Scientist: A glycine marks this site, just past two arginines where a helix gives way to a loop. The target is a bacterial acetolactate synthase small subunit: MRGIFSVTVENRSGVLSKIAGLFARRGFNIEQLTVGETDDPTVSSITIVSEGDDRTMEQIEKQLNKQIDVIKVRHLNALHSIEREGVIIKVNYTRSNRLDIMEICSVIGARIVYMGTQSLVIEYFGEPEMVQSLLLNLRPMGIQEVARTGELALQKEQK

The starting design is a 63-residue minibinder: NARLRRQIRNVRQSLEALRFYIRVLAGASEYSEAEKARQRRHVERFIAEKEAELEILEEELAQ

The predicted pose of the binder on its target:
Amino acid sequence: MRGIFSVTVENRSGVLSKIAGLFARRGFNIEQLTVGETDDPTVSSITIVSEGDDRTMEQIEKQLNKQIDVIKVRHLNALHSIEREGVIIKVNYTRSNRLDIMEICSVIGARIVYMGTQSLVIEYFGEPEMVQSLLLNLRPMGIQEVARTGELALQKEQK
Amino acid sequence: NARLRRQIRNVRQSLEALRFYIRVLAGASEYSEAEKARQRRHVERFIAEKEAELEILEEELAQ
């Protein structure tokens, strides 16, 4: 199963490396690690995406909470969070598949932001599932390059 | 361009942490060698995508 952790840390040298090292040494995988902005310059927000079973997710939260520089850990529940991801994709196109690419973009809500002689550049910001759908539908055309923000997530209000 | 410089700094921090993760993973006993290779490939793909993002940001700063 896929777990998303929002980690608030003190903005000190080496904190991210300590967390990454913890994950590697404990056998916790990292699919994504993204540093987010806060309005307090002494504090950083980190989003970590990991895959594992429920026991692994519990251990991740437990181990992160033991770190001196960690202020807050949240294991986000997908049903109670807002998740977003941004991508910019350079894809091959030909005269024979150009309209197919345009239709894919229209259905998903992505924008063509550059059209060259042999390639297109597409931008999209939205749900991670739709990002995956966009990438899967473009793959047969030949994806040259992907720039990716990684997942951004915030927890909704809970009772 | 203080906001853009901050974004670049954040992406570089993420990249440094992910590269360090890969170095430590190589010596980890918690994974089989096959699992290490799979995990390395996943993280390296994400690193490459973040490097592409960084190039875009750096080009924007240079304008």
């Amino acid at each position: 199963m896929r777990g998303i952790f929002s980690v608030t840390v003190e903005n000190r040298s080496g904190v991210l490396s300590k967390i990454a090292g913890l994950f590697a040494r404990r056998g916790f995988n990292i699919e994504q690690l993204t540093v987010g902005e806060t309005d307090d310059p002494t504090v950083s927000s980190i989003t970590i995406v990991s895959e594992g079973d429920d026991r692994t997710m519990e251990q991740i939260e437990k181990q992160l909470n033991k770190q001196i520089d960690v202020i807050k850990v949240r294991h986000l529940n997908a049903l109670h969070s807002i998740e977003r991801e941004g991508v910019i994709i350079k894809v091959n196109y030909t005269r024979s598949n150009r309209l197919d690419i345009m239709e894919i973009c229209s259905v998903i809500g992505a924008r063509i932001v550059y059209m060259g002689t042999q390639s297109l550049v597409i931008e999209y910001f939205g749900e991670p599932e739709m990002v995956q759908s966009l990438l899967l539908n473009l793959r047969p055309m030949g994806i040259q390059e992907v720039a990716r923000t990684g997942e951004l997530a915030l927890q909704k209000e809970q009772k | 361009n203080a906001r853009l410089r901050r974004q670049i700094r954040n992406v570089r921090q993420s990249l440094e942490a992910l590269r360090f993760y890969i170095r430590v993973l190589a010596g980890a006993s918690e994974y089989s060698e096959a699992e290490k290779a799979r995990q390395r490939r996943h993280v390296e793909r994400f690193i490459a995508e973040k490097e592409a993002e960084l190039e875009i940001l750096e080009e924007e700063l240079a304008q």

What evidence do we have about them?

Colleague: Every structure and binding effect here is a computed prediction, with nothing measured experimentally. Each round is compared with the reference, meaning the best design so far.

Scientist: Might the Ala28Trp + Phe46Arg variant be expected to bind more poorly?

Colleague: Yes, far poorer binding is expected. The binder's loop residue Ala28 only grazes target Ala24, while Phe46, in helix 2, rests on target Gln32 and Gly150. The variant has no reliable placement. Added bulk in the loop or a charge replacing the ring could be responsible.

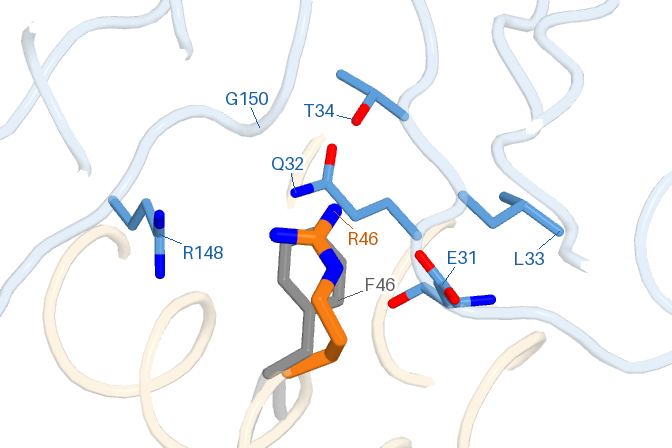
Phe46Arg overlaid on the reference pose near target Gln32 and Gly150, with the old side chain gray, the new one orange and target residues blue. Throughout, dashed lines are the polar contacts of just the one model drawn; the text goes by what most predictions agree on, which may be fewer bonds.

Scientist: True or false: with Glu49Arg + Glu53Gln, the binder no longer binds as well as the reference.

Colleague: True, it is predicted to bind much less well. In helix 2, Glu49 lies against target Val146 and Arg148, forming a salt bridge and a backbone hydrogen bond with the arginine. Glu53 meets target Thr149. No convincing complex emerges after the changes. Repulsion between arginines is plausible, though neither change is tested alone.

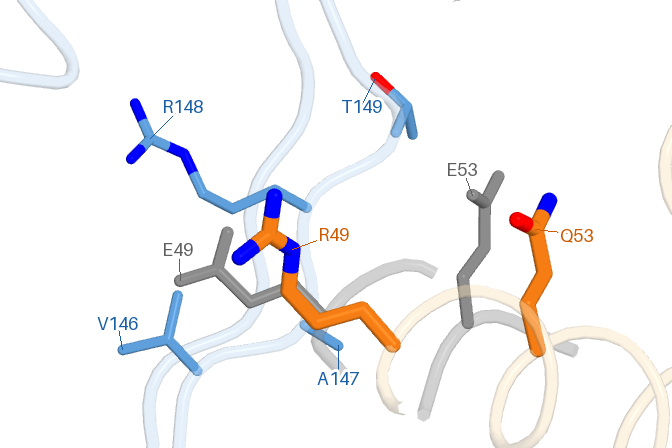
Glu49Arg + Glu53Gln beside target Val146, Arg148 and Thr149.

Scientist: Relative to the reference, is Tyr21Glu + Lys50Glu a tighter or a looser binder?

Colleague: Far looser, as modelled. Tyr21, in helix 1, nestles among target Ala20, Phe23, Ala24 and Ile30 and hydrogen-bonds to the backbone of Phe28 and Ile30. Binder Lys50 bonds to the backbone of target Thr149. The variant cannot be placed with confidence, perhaps because glutamate offers neither a broad ring nor a hydrogen-bond donor.

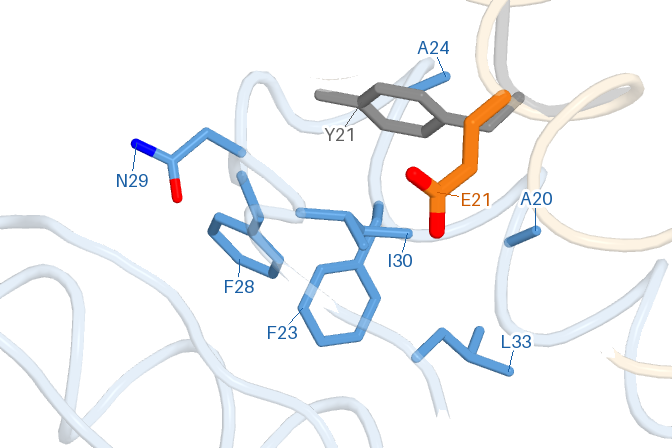
Tyr21Glu overlaid on the reference pose, among target Ala20, Phe23, Ala24 and Ile30.

Scientist: Would you expect Glu30Lys + Gln39Phe to loosen the binder's hold?

Colleague: Yes, the predicted hold loosens. In the binder's loop, Glu30 skims target Arg25, Arg26 and Gly27, whereas lysine finds no lasting partner, possibly repelled by the arginines. Position 39, in helix 2, shifts from target Asn29 to Gly27. Binder Val43 and Phe46 gain packing, but Arg6 loses its salt bridge to target Glu37, and Glu49 loses its contact with target Val146 and its backbone bond to Arg148.

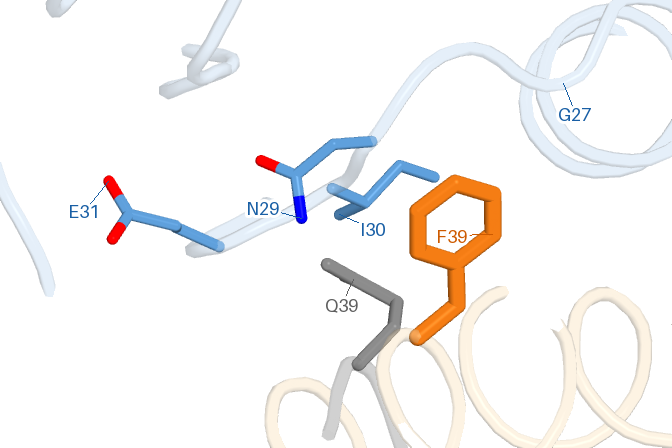
Gln39Phe near target Gly27 and Asn29.

Scientist: Might Gln7Lys + Ser14Tyr be expected to weaken binding?

Colleague: Yes, much weaker binding is expected. Both sit in helix 1, where Gln7 brushes target Glu37 and Ser14 hydrogen-bonds to the backbone of target Val35. The variant has no dependable bound arrangement. Tyrosine may be too large for the serine's space, but the lysine could also contribute.

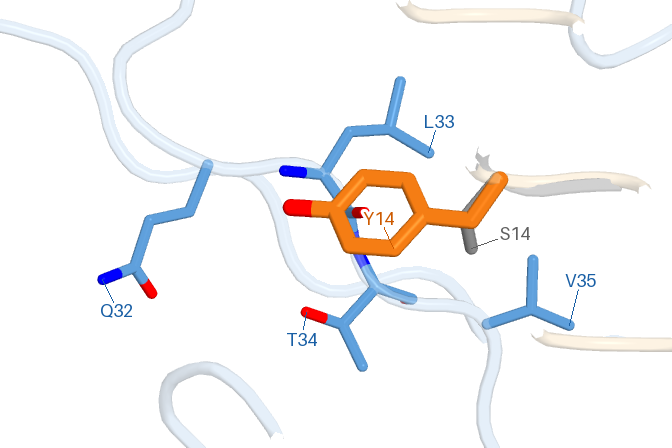
Ser14Tyr overlaid on the reference pose, beside target Leu33, Thr34 and Val35.

Scientist: True or false: Gln13Glu binds less well than the reference.

Colleague: False; it should bind about as well. In helix 1, Gln13 lightly touches target Leu16 and Val35, and glutamate keeps only the touch on Leu16. Binder Ala17 loses contact with target Leu33, as does Glu53 with target Thr149, apparently at little cost. The starting design remains the reference.

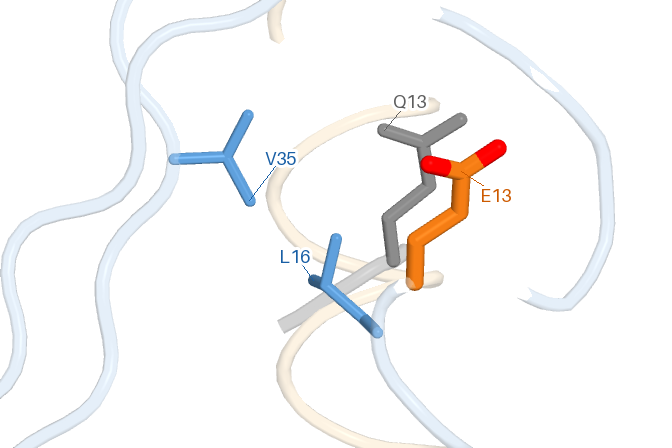
Gln13Glu near target Leu16 and Val35.

Scientist: Is Glu30Asp tighter or looser than the reference?

Colleague: Neither; predicted affinity is about equal, so the reference stays. The shorter acid still grazes target Arg25 but no longer Arg26 or Gly27, and binder Glu49 loses its backbone bond to target Arg148. Keeping a negative charge near the arginine pair may be enough.

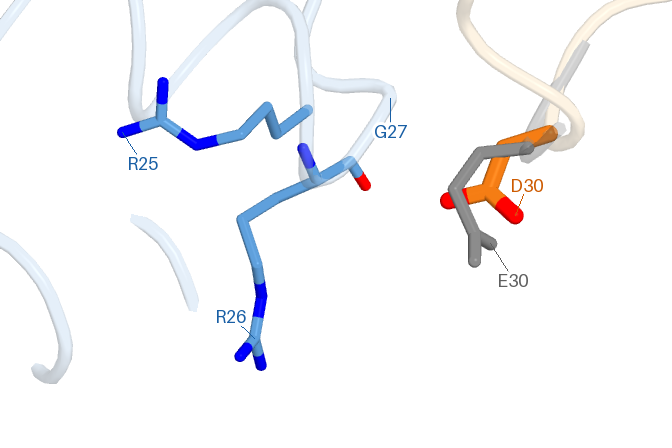
Glu30Asp beside target Arg25, Arg26 and Gly27.

Scientist: Would you expect Tyr31Phe to loosen the hold?

Colleague: No, it tightens the predicted hold and becomes the reference. In the binder's loop, Tyr31 contacts target Gly27 and hydrogen-bonds to the backbone of Gly27 and Phe28. Phenylalanine gives up those bonds and lies against target Ala24, Gly27 and Phe28. Burying a hydroxyl costs its interactions with water, and those bonds may not have repaid that cost.

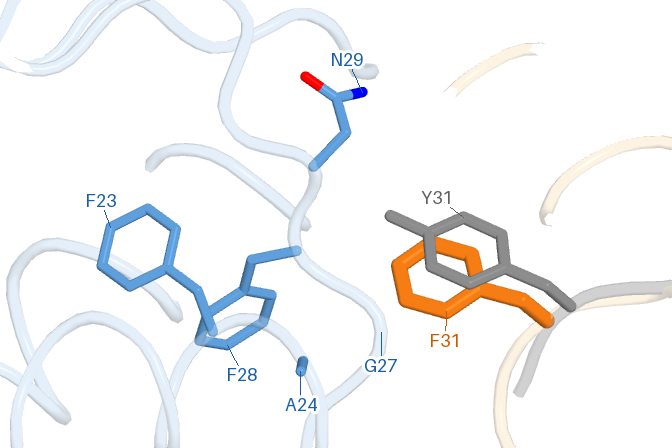
Tyr31Phe against target Ala24, Gly27 and Phe28.

Scientist: Might the Glu30Tyr variant bind more poorly?

Colleague: Yes, the prediction is far poorer. In this reference, binder Glu30 leans on target Arg26 and Gly27. With tyrosine, no trustworthy complex appears. Since aspartate is tolerated, losing the acid beside the arginines is a likely contributor.

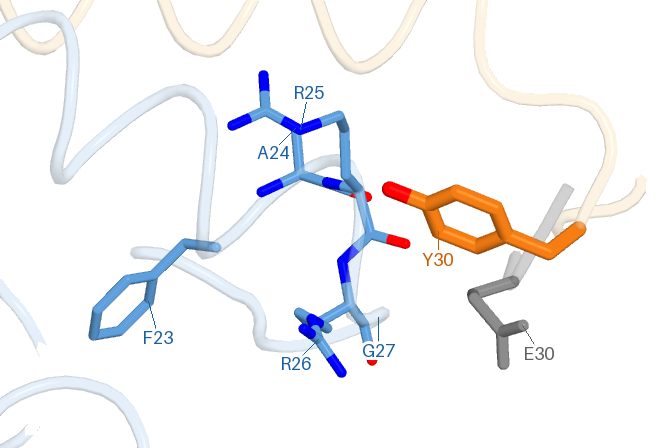
Glu30Tyr overlaid on the reference pose, near target Arg25, Arg26 and Gly27.

Scientist: True or false: with Lys50Arg, binding falls below the reference.

Colleague: False; computed binding improves, and the change is kept. Lysine bonds to the backbone of target Thr149. Arginine keeps that bond, adds one to the Arg148 backbone and presses against Thr149, probably helped by its broader array of donors. Binder Gln39 also gains a bond to the backbone of target Ile30, while Ser14 loses its bond to target Val35 and settles against Leu33.

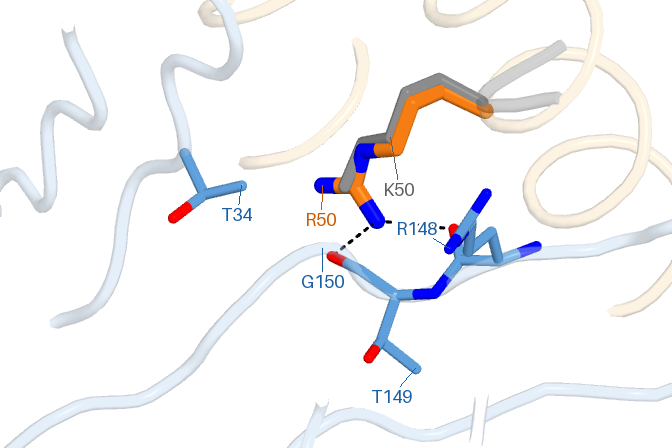
Lys50Arg beside target Arg148 and Thr149.

Scientist: Compared with the reference, is Ser14Ile + Phe46Leu tighter or looser?

Colleague: Tighter by prediction, and both changes carry forward. Ser14 had been touching target Leu33 and bonding to its backbone; isoleucine instead fits against target Leu16, Thr34 and Val35. Leu46 gives up the ring's packing and merely skims target Ile30, Glu31 and Gln32. Binder Ala17 loses target Leu33, and Tyr21 loses a contact with target Asn29 and its bond to Ile30. Covering a largely nonpolar patch with isoleucine may outweigh those losses, but the pairing prevents assigning credit.

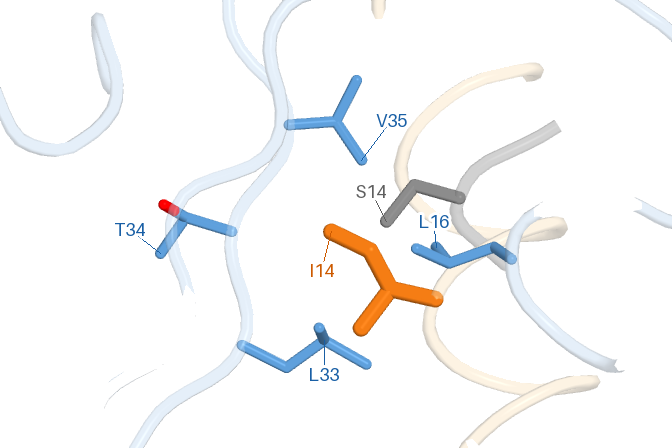
Ser14Ile among target Leu16, Thr34 and Val35.

Scientist: Would Arg38Thr be expected to loosen the hold?

Colleague: No, the modelled hold is essentially unchanged. Neither side chain at this helix 2 position makes a persistent target contact, which probably explains the indifference. The reference keeps Arg38.

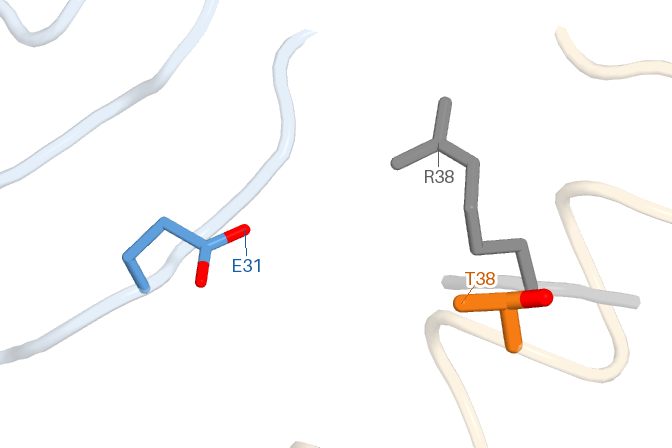
Arg38Thr with target Glu31.

Scientist: Might Phe20His + Glu49Lys bind more poorly?

Colleague: No; predicted binding is similar, and the pair is not adopted. In helix 1, Phe20 covers target Ser17 and Gly21, while histidine retains only Ser17. Binder Glu49 by now just brushes target Gln132, as does lysine. With its earlier salt bridge already gone, reversing the charge seems to cost little.

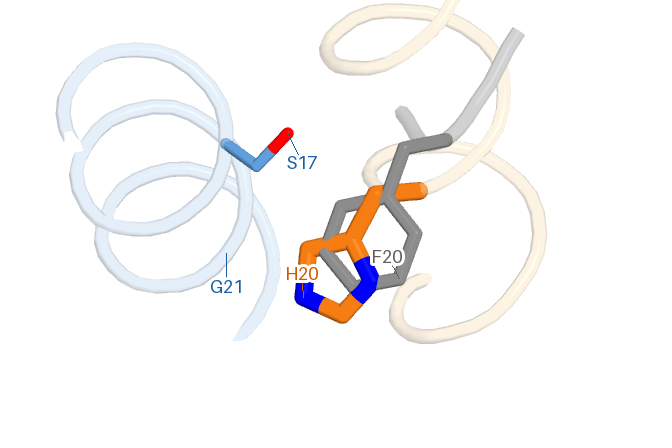
Phe20His near target Ser17 and Gly21.

Scientist: True or false: Phe31Met no longer binds as well as the reference.

Colleague: False; it is expected to bind about equally. Methionine keeps the contact with target Gly27 and exchanges Ala24 and Phe28 for Asn29. A flexible nonpolar chain can apparently stand in for the ring, though Phe31 stays in the reference.

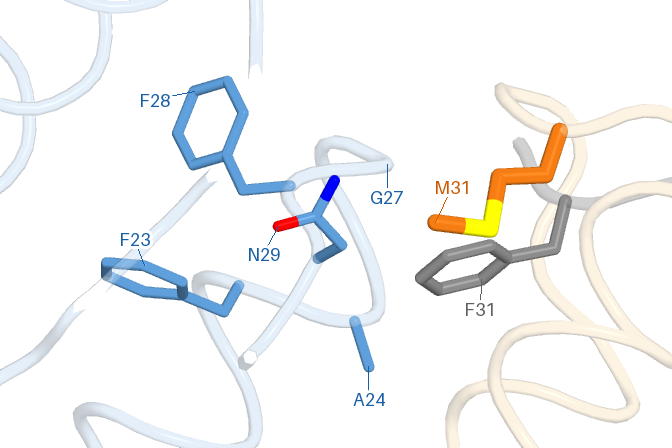
Phe31Met beside target Gly27, Phe28 and Asn29.

Scientist: Is Phe31Trp a tighter or a looser binder?

Colleague: Neither; computed affinity roughly matches the reference, which stands. Tryptophan spreads over target Gly27, Phe28 and Asn29 and hydrogen-bonds to the Ala24 backbone. There seems to be room for a larger ring, but the added bond brings no evident gain.

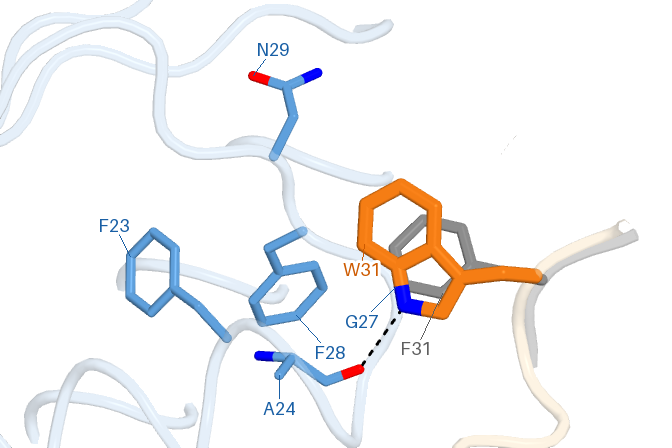
Phe31Trp against target Ala24, Gly27, Phe28 and Asn29.

Scientist: Would you expect Glu16Leu + Val24Ile to loosen the hold?

Colleague: Yes, the predicted hold loosens greatly. In helix 1, Glu16 grazes target Ser17 and Val24 sits against target Ala24. The variant finds no reliable position. Isoleucine might crowd a close fit, or the lost acid might matter; these modest contacts don't explain so large a drop.

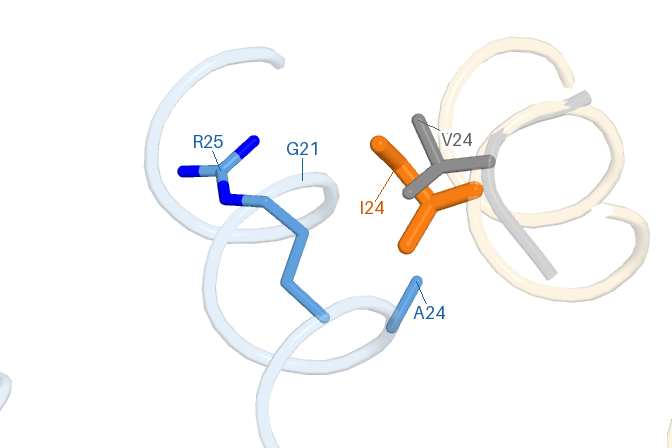
Val24Ile overlaid on the reference pose, near target Gly21, Ala24 and Arg25.

Scientist: Might Glu30Met be expected to bind more poorly?

Colleague: Yes, much poorer binding is expected. Binder Glu30 rests on target Arg26, and with methionine no credible complex emerges. Methionine is close to glutamate in size, which points toward the lost charge. That may not be everything, since lysine, paired with another change in an earlier reference, does less harm.

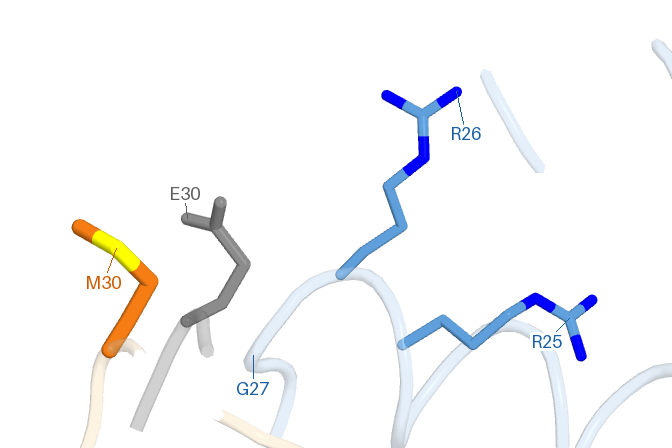
Glu30Met overlaid on the reference pose, beside target Arg25, Arg26 and Gly27.

Scientist: True or false: Tyr21Gln binds less well than the reference.

Colleague: True, predicted binding is far weaker. Binder Tyr21 lies among target Ala20, Phe23, Ala24 and Ile30 and bonds to the Phe28 backbone. With glutamine, the binder's placement is uncertain. Glutamine can donate hydrogen bonds too, so the ring's reach and packing surface are probably what it lacks.

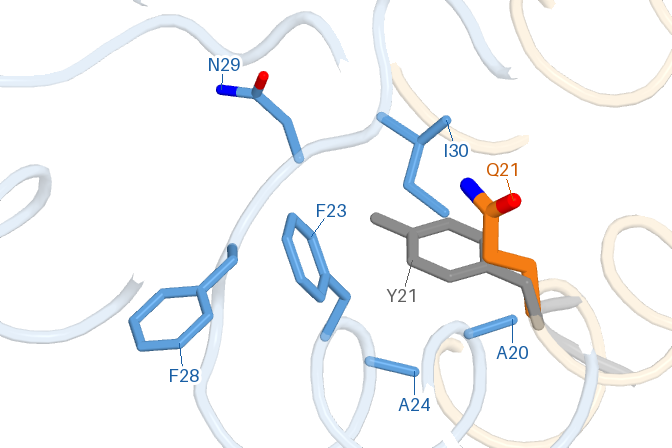
Tyr21Gln overlaid on the reference pose, among target Ala20, Phe23, Phe28 and Ile30.

Scientist: Which design comes out best overall?

Colleague: The one carrying Ser14Ile + Tyr31Phe + Phe46Leu + Lys50Arg. It is predicted to bind far better than the start, with a confidently modelled interface. Its sequence is: NARLRRQIRNVRQILEALRFYIRVLAGASEFSEAEKARQRRHVERLIAEREAELEILEEELAQ

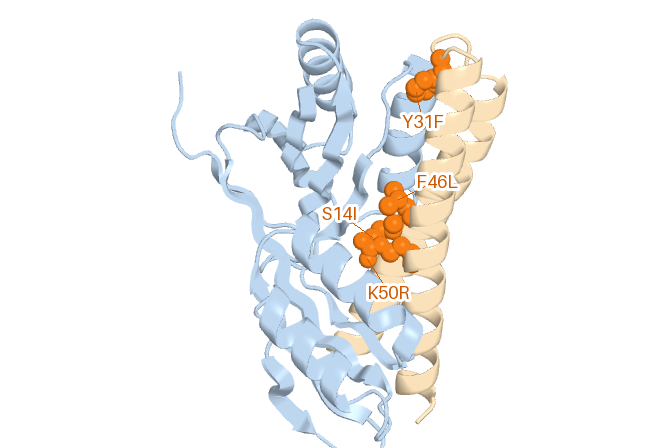
The final complex, with the target pale blue, the binder pale orange and side chains that differ from the start as orange spheres.

Scientist: What does this target want from a binder?

Colleague: The predictions favor a largely nonpolar face on helix 1. Tyr21 lies where the target's helix meets its loop, flanked by binder Phe20 and Val24, while Ile14, Ala17 and Leu18 cover target Leu16, Leu33 and Val35. Binder Arg6 adds a salt bridge to target Glu37.

In the binder's loop, they favor an acid at position 30, near the target's arginines, and phenylalanine, methionine or tryptophan at 31. In helix 2, Gln39 and His42 bond to the target's backbone. Arginine is preferred to lysine at 50, although its contacts do not persist in the final model.

They argue against replacing Tyr21 with a shorter polar residue, or Glu30 with methionine or tyrosine. Tyrosine at 14, isoleucine at 24, tryptophan at 28 and arginine at 46 also deserve caution, as does reversing a charge held in a salt bridge, though each fares badly only alongside another change.